# A three-helix minibinder against a Pseudonocardia EVE domain

The target is an EVE domain-containing protein from Pseudonocardia, and the site poses a mixed chemical problem. A strip of small and greasy side chains runs through it, hemmed in by many arginines and a lysine. A binder must cover the strip with hydrophobic groups while answering the surrounding positive charge, without burying a charge of its own that has no partner. The page follows a 67-residue minibinder through successive mutants, each compared with the incumbent, the best design so far.

All structures and outcomes here are computed, not measured: they come from a model's own scoring of the interface.

Target sequence: MTSGRWVWTSRPGAEAELGIGERSWCCSPATRAGDVGVVYRSRERKDVSHLVAVRSDADLTGDRPACLVRVVARFPEPLPLARMRADPVLQLWPALRACFVQRCSPVPDAVWARLCELLPIDALDDE

Starting binder sequence: NSLMDELLRALRRYLRAVDENGGNENSPEVLRAFREFMREVNRFDALGKADEELWDKFEEIYDDYLQ

Co-folded model of the target and the binder:
């Protein structure tokens, strides 16, 4: 069984949340420890910029699901939105078509495979 | 009005639903609003009209609701 794959949307001014380290983020209730993800940075950046690792299952006891994530690395060359919109696989990504308005969205297998071709995800994921 | 106006209204309804549900994007009310928003996205996108200005407007609206 493969780990879940997610994208988190980061808004302007949230750069402190993207430093290397662990933080609690709102997440999907289906999120499990061992899942992996990427960060899309909204307005002013408009790119997929960071690799994250999920360190806890979603905690459902609060007002909204949340999990512990570790920001693993910043990609050396973040993937711009314009490149993703032109890509025949990535343009079909539901989160992209929704303009990344959800804080946390799933990344379908075909999309994740394409991201791994365009970003050094495997090389940066040392765990 | 236009497809753009309907799309932006649906986005605002979605974001309001998120806020009224404490940021829980998986509550039933928010999921319904998201489906309605995606219906408008599909109408607009089927005509090939999404562009960088639309993305800037979306993100501006999104940021206002998170303030």
């Amino acid at each position: 069984m493969t780990s879940g794959r997610w994208v988190w949307t980061s808004r302007p001014g949230a750069e402190a949340e993207l430093g290397i380290g662990e933080r609690s983020w709102c997440c999907s209730p289906a999120t499990r420890a061992g899942d992996v993800g990427v960060v899309y940075r909204s307005r002013e950046r408009k790119d997929v910029s960071h690799l994250v690792a999920v360190r806890s299952d979603a905690d459902l006891t609060g007002d909204r699901p949340a999990c512990l994530v570790r920001v693993v690395a910043r990609f050396p060359e973040p993937l711009p939105l314009a490149r993703m919109r032109a890509d025949p696989v990535l343009q079909l990504w539901p989160a992209l078509r929704a303009c990344f308005v959800q804080r946390c969205s799933p990344v379908p297998d075909a999309v994740w495979a394409r991201l791994c071709e365009l970003l050094p995800i495997d090389a940066l994921d040392d765990e | 009005n236009s497809l753009m106006d309907e799309l932006l209204r649906a986005l605002r309804r979605y974001l309001r639903a998120v806020d009224e549900n404490g940021g829980n994007e998986n509550s039933p009310e928010v999921l319904r609003a998201f489906r309605e928003f995606m219906r408008e996205v599909n109408r607009f996108d089927a005509l090939g009209k999404a562009d960088e200005e639309l993305w800037d407007k979306f993100e501006e609206i999104y940021d206002d609701y998170l303030q």

In the starting model, binder helix 3 lay across the greasy strip, with W55 on the target's L81, R85, L96, C99 and F100, and F58 on C99. Binder helix 2 set F34, F37 and M38 against A98. Acids sat around the edge: binder D45 paired with the target's R97, D56 with K46 and D63 with R43. The loop between helices 1 and 2 placed N24, E25 and N26 near the target's R64, R103 and P29.

## G23Y and E60D

G23 sat in the binder's first loop and E60 in helix 3. Replacing them with tyrosine and aspartate was predicted to weaken binding. G23 had only just approached the target's R64, whereas Y23 packed on C26, R64 and R103. D60 formed a salt bridge with R43, which E60 had merely neared. Against those gains, binder N24 lost its packing on R64, and E25 lost both Q102 and its hydrogen bond to the backbone of R103. The large ring probably displaced its loop neighbours. The incumbent stayed.

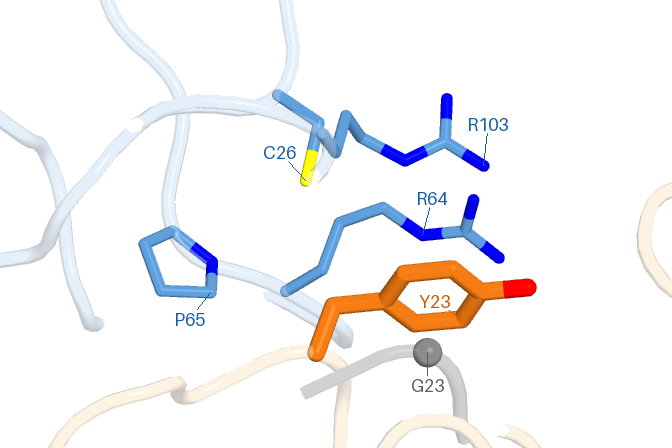
Close-up of G23Y with the target's C26, R64, P65 and R103; the old side chain is gray, the new one orange and the target's residues blue. Only one of the repeated predictions is pictured each time, with dashes for its possible hydrogen bonds; the text goes by what most predictions agree on, which may be fewer bonds.

## E59W and E60R

Both replacements fell on helix 3, and predicted affinity was essentially unchanged. E59 had hydrogen-bonded to the target's Y40 and to the backbone of R43, while packing on S42 and R43. W59 packed on S42, C99 and F100 instead, and hydrogen-bonded to the backbone of C99. R60 found no lasting partner, perhaps because its positive charge faced the target's R43. Binder D63 also lost its packing on P12. Greasy contact seems to have been traded for polar contact at little net cost, and the incumbent stayed.

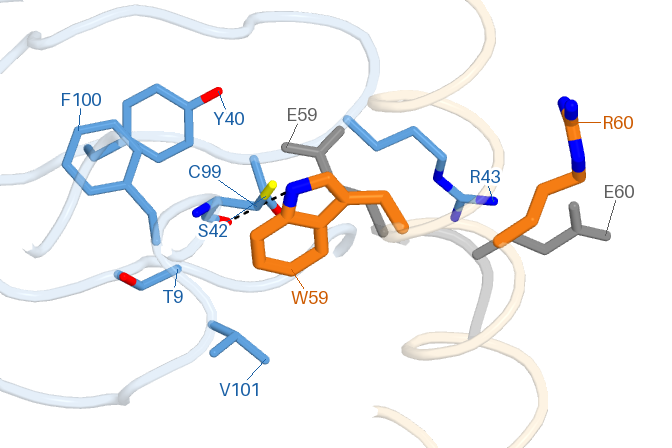
Close-up of E59W and E60R with the target's T9, Y40, S42, R43, C99, F100 and V101.

## G22M and W55F

This mutant changed the first loop at 22 and helix 3 at 55, and it outperformed the incumbent in silico. G22 had hardly met the target; M22 packed on the target's D63, and its backbone hydrogen-bonded to R64. F55 kept the packing of W55 on L81, L96, C99 and F100 but gave up R85. Binder E25 gained a hydrogen bond to the backbone of C104. A likely reason is that methionine offered the loop a side chain to pack with, though the two replacements were not separated. Both were carried forward.

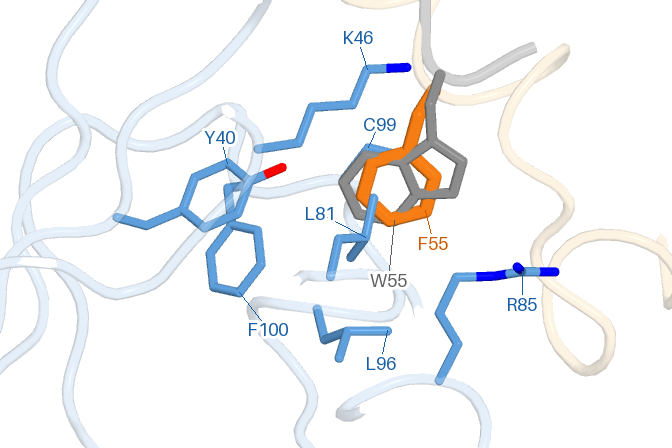
Close-up of W55F with the target's Y40, K46, L81, R85, L96, C99 and F100.

## V41L, E59M and E60Y

One replacement lay in helix 2 and two in helix 3. Together they were predicted to bind better than the incumbent. V41 had only approached R97, while the longer L41 packed on the target's A98 and C99. M59 kept the packing of E59 on S42 and R43 and added V101, but lost the hydrogen bond to the backbone of R43. Y60 packed on R43. Elsewhere, binder E52 gained packing on A82 and a hydrogen bond to its backbone, while N42 let go of R97. Added greasy surface probably helped, with no telling which replacement mattered most. All three were kept.

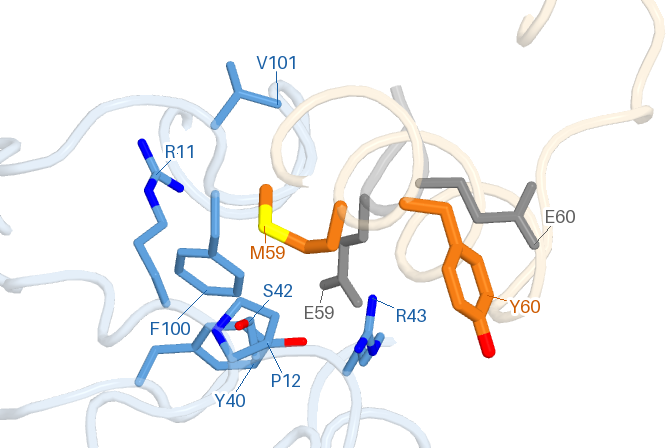
Close-up of E59M and E60Y with the target's R11, P12, Y40, S42, R43, F100 and V101.

## F34W and F55W

Here tryptophan replaced phenylalanine in helix 2 and in helix 3, and the mutant was inferior by the score, by a wide margin. W34 held the target's A98 and Q102 and added V101. W55 regained L96 but lost F100. Around them, binder F37 came off V101, M38 came off A98, and the backbone of A50 lost its hydrogen bond to R85. Two larger rings may have crowded their neighbours, but the pair cannot be split. The incumbent stayed.

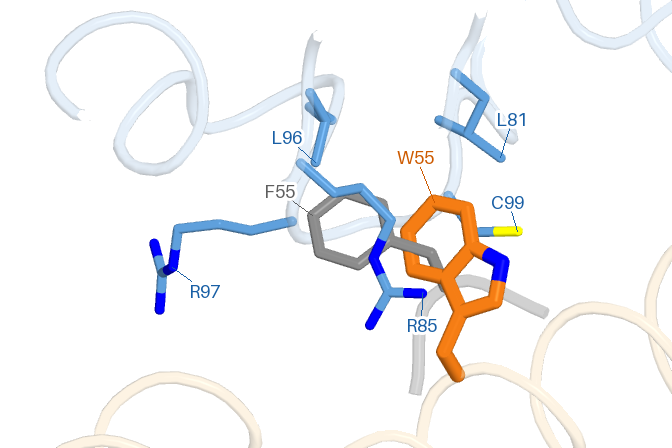
Close-up of F55W, the old binder laid onto the new pose, with the target's L81, R85, L96, R97 and C99.

## M22F and D51E

These replacements sat in the binder's first and second loops. Predicted affinity fell. M22 had packed on the target's D63 with a backbone hydrogen bond to R64; F22 only hovered near D63, R64 and P65. At 51, either acid came no more than close to R85. Binder E25 lost Q102 and the backbone of R103, and N24 lost R64, although D19 formed a salt bridge with R64. The stiffer aromatic ring probably suited this loop less well than methionine. The incumbent was retained.

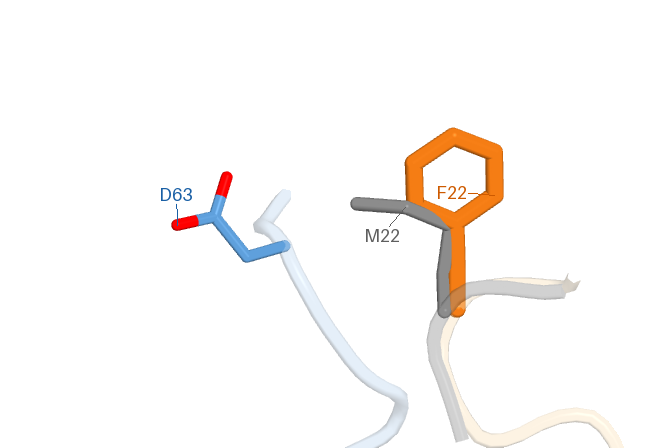
Close-up of M22F, the old binder laid onto the new pose, with the target's D63.

## L41F and L54V

With one replacement in helix 2 and one in helix 3, this mutant was predicted to bind worse. L41 had packed on the target's A98 and C99; F41 packed on R97 instead. L54 had been near C99, and the shorter V54 reached nothing. The whole binder also shifted, costing F34 its packing on A98 and F37 its packing on V101. Phenylalanine was perhaps too large for the place leucine had filled, but the contribution of V54 is unknown. The incumbent stayed.

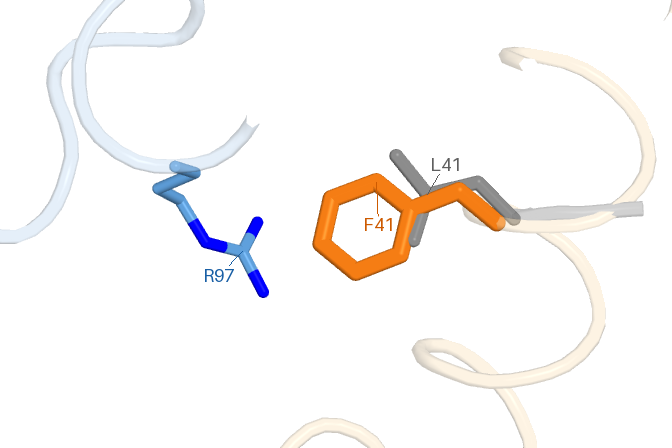
Close-up of L41F, the old binder laid onto the new pose, with the target's R97.

## D56K and Y60D

Both positions lie on helix 3, and the mutant underperformed in silico. D56 had formed a salt bridge with the target's K46; K56 made no lasting contact. Y60 had packed on R43, and D60 did not replace that contact. M22 and M38 also lost their packing on the target's D63 and A98. Putting lysine opposite lysine swaps attraction for repulsion, which probably contributed. Neither replacement was adopted.

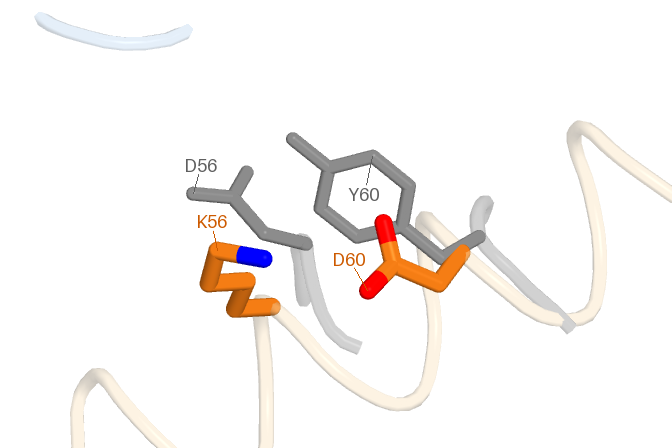
Close-up of D56K and Y60D, the old binder laid onto the new pose; no target residue is close enough to be drawn.

## E52P and Y60F

Again both replacements were in helix 3, and again the score was lower than the incumbent's. E52 had made a salt bridge with the target's K46, packed on L81 and A82, and hydrogen-bonded to the backbone of A82. P52 kept none of this. F60 lost the packing of Y60 on R43, and binder Y62 lost a hydrogen bond to R11. Proline has no charge to offer K46, a probable part of the loss. The incumbent stayed.

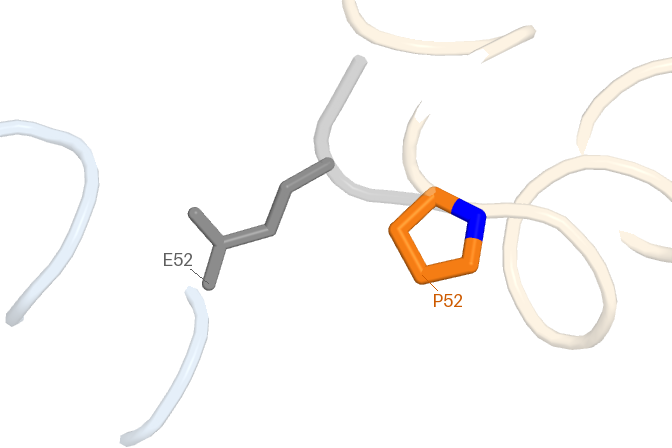
Close-up of E52P, the old binder laid onto the new pose; no target residue is close enough to be drawn.

## N26F, F37Y and D45E

This mutant combined one loop replacement with two in helix 2, and was predicted to weaken binding. Its contacts do not show why. F26 kept the packing of N26 on the target's P29 and added S28. Y37 still packed on V101, and gained A98 along with a hydrogen bond to its backbone. E45 formed a salt bridge with R97, which D45 had only neared. The one loss was the packing of binder F55 on R85. The incumbent was left unchanged.

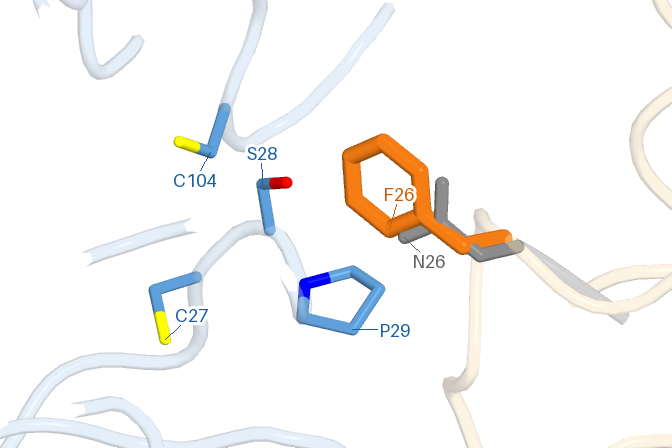
Close-up of N26F with the target's C27, S28, P29 and C104.

## F55K and Y62M

Both replacements were in helix 3, and predicted affinity fell steeply. F55 had packed on the target's L81, R85, C99 and F100; K55 held none of them. M62 exchanged the packing and hydrogen bond of Y62 on R11 for packing on C99 and V101. Binder E52 also lost its salt bridge with K46. A positive charge is a poor substitute for a greasy ring, especially with R85 nearby, so K55 is the likelier culprit, though not a proven one. The incumbent stayed.

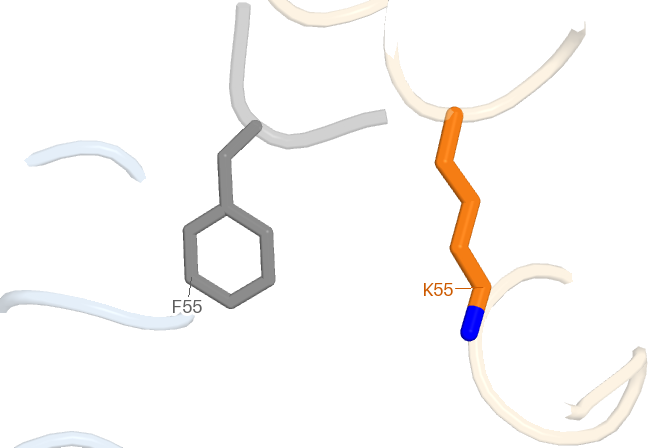
Close-up of F55K, the old binder laid onto the new pose; no target residue is close enough to be drawn.

## E25N, F55T and D63E

One loop residue and two in helix 3 were replaced, and the mutant was far inferior by the score. The model did not settle on a trustworthy pose, so the new contacts cannot be read. At stake were E25's contacts with the target's Q102 and R103, F55's packing on the greasy strip, and D63's salt bridge with R43. Threonine is small and partly polar, and probably could not cover what phenylalanine had covered. The shares of N25 and E63 remain open. Nothing was carried forward.

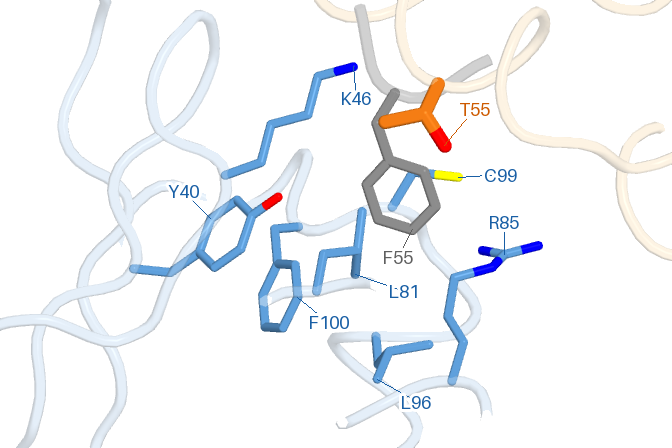
Close-up of F55T with the target's Y40, K46, L81, R85, L96, C99 and F100.

## E25G, L54A and F55H

This mutant altered the loop at 25 and helix 3 at 54 and 55. It was predicted to bind much worse, once more without a reliable pose. G25 had no side chain with which to keep E25's hydrogen bond to the backbone of the target's R103. A54 was smaller than L54, which had only neared C99. H55 is more polar than phenylalanine, a plausible handicap against L81, C99 and F100. The three effects cannot be separated, and the incumbent stayed.

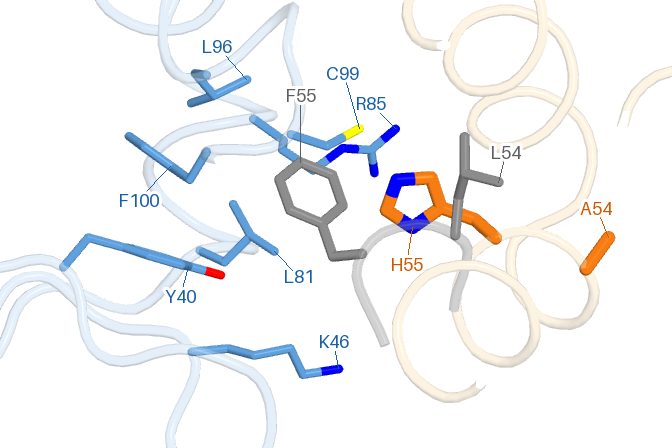
Close-up of F55H and L54A, the variant laid onto the earlier design's pose, with the target's Y40, K46, L81, R85, L96, C99 and F100.

## L15F and L66V

L15 lay in helix 1 and L66 near the binder's C-terminal end. Replacing both was predicted to strengthen binding. The contacts explain little of this: F15 only approached the target's V101, and position 66 touched nothing before or after. Binder E25 gained a hydrogen bond to the backbone of C104, while Y62 lost one to R11. Both replacements joined the incumbent.

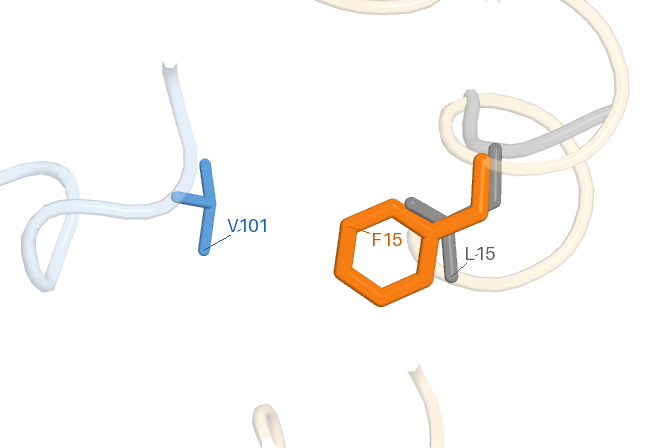
Close-up of L15F with the target's V101.

## N26F and D45E

These two loop and helix 2 replacements, seen earlier alongside F37Y, were now made on the newer incumbent. The score barely moved. F26 again packed on the target's S28 and P29. This time D45 held the salt bridge with R97, and E45 only came near it. Binder E25 gained a salt bridge with R11 but lost the backbone of C104. Gains and losses may simply have cancelled. The incumbent stayed.

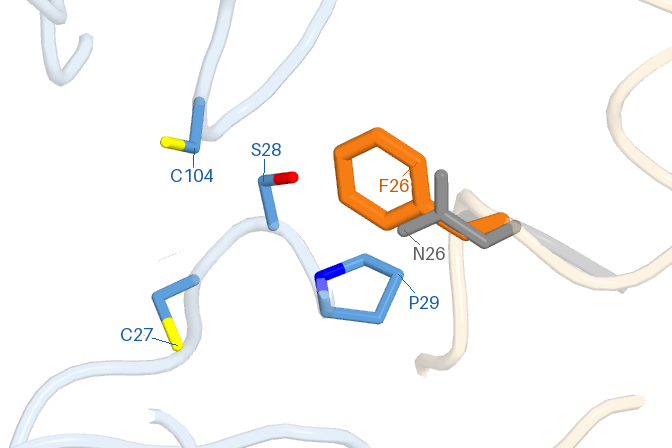
Close-up of N26F with the target's C27, S28, P29 and C104.

## Y14F and F58R

With replacements in helix 1 and helix 3, this mutant fell far behind the incumbent in silico. F14 packed on the target's V101 just as Y14 had. F58 had packed on C99 and V101, whereas R58 kept only C99. Binder L41 also lost A98 and C99. Arginine probably brought an unpaired charge into a greasy patch already ringed with positive ones. The incumbent was retained.

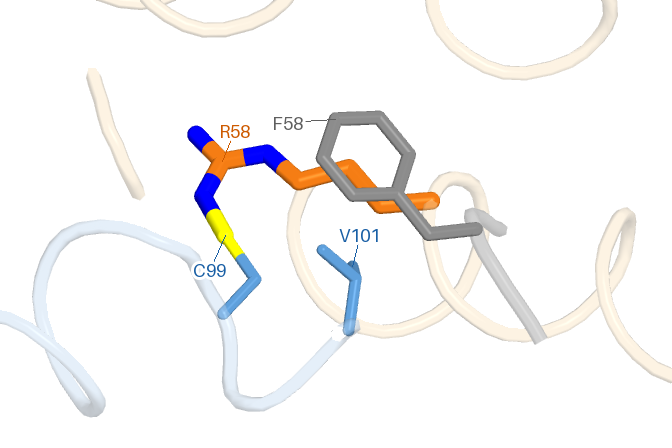
Close-up of F58R with the target's C99 and V101.

## Y14F, V18I and Y60D

Two replacements in helix 1 and one in helix 3 left predicted affinity about level. F14 once more packed on the target's V101, and position 18 made no contact with either residue. D60 exchanged the packing of Y60 on R43 for a salt bridge with it, a reasonable trade of ring for charge. Since Y14F was tolerated here, suspicion for the previous mutant's large loss shifts towards F58R. The incumbent stayed.

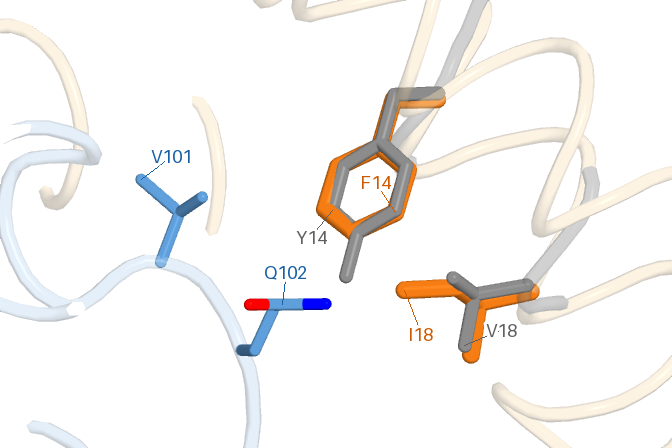
Close-up of Y14F and V18I with the target's V101 and Q102.

## The best design

The best design overall was the incumbent that came out of L15F and L66V. It also carried G22M, V41L, W55F, E59M and E60Y, and was predicted to bind far better than the start.

Final binder sequence: NSLMDELLRALRRYFRAVDENMGNENSPEVLRAFREFMRELNRFDALGKADEELFDKFMYIYDDYVQ

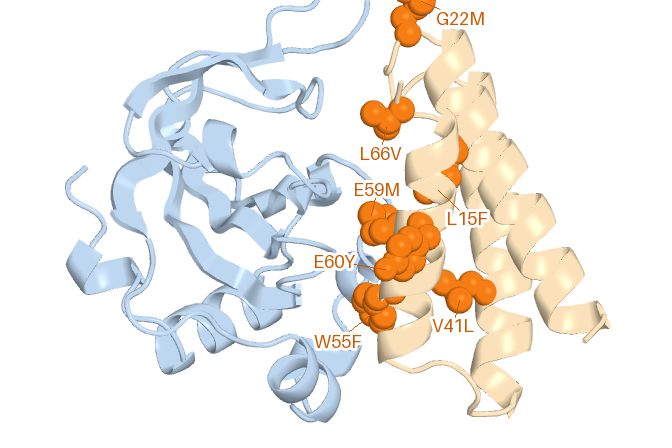
The whole final complex, with the target in pale blue, the binder in pale orange and the side chains that differ from the start as orange spheres.

## What this target wants from a binder

The predictions favor a greasy core on binder helices 2 and 3. Position 55 matters most clearly: phenylalanine served best against the target's L81, R85, C99 and F100, and every mutant that replaced it lost heavily, though always with other changes. Position 58 also favors phenylalanine over arginine. Leucine at 41 did well against A98 and C99, while phenylalanine there came with a loss. Extra bulk is therefore no safe bet, and neither are extra contacts.

Around that core, the predictions favor acids: E52 and D56 facing the target's K46, D45 facing R97, and D63 facing R43. Aspartate and glutamate looked interchangeable at 45. Lysine at 56 and proline at 52 are best avoided, although each was tested only beside a change at 60.

In the first loop, methionine at 22 and glutamate at 25 look worth keeping, and a bulky residue at 23 looks risky. Positions 14, 26 and 60 appear more forgiving, at least in some combinations. The gain that came with L15F and L66V remains unexplained, a reminder that visible contacts tell only part of the story.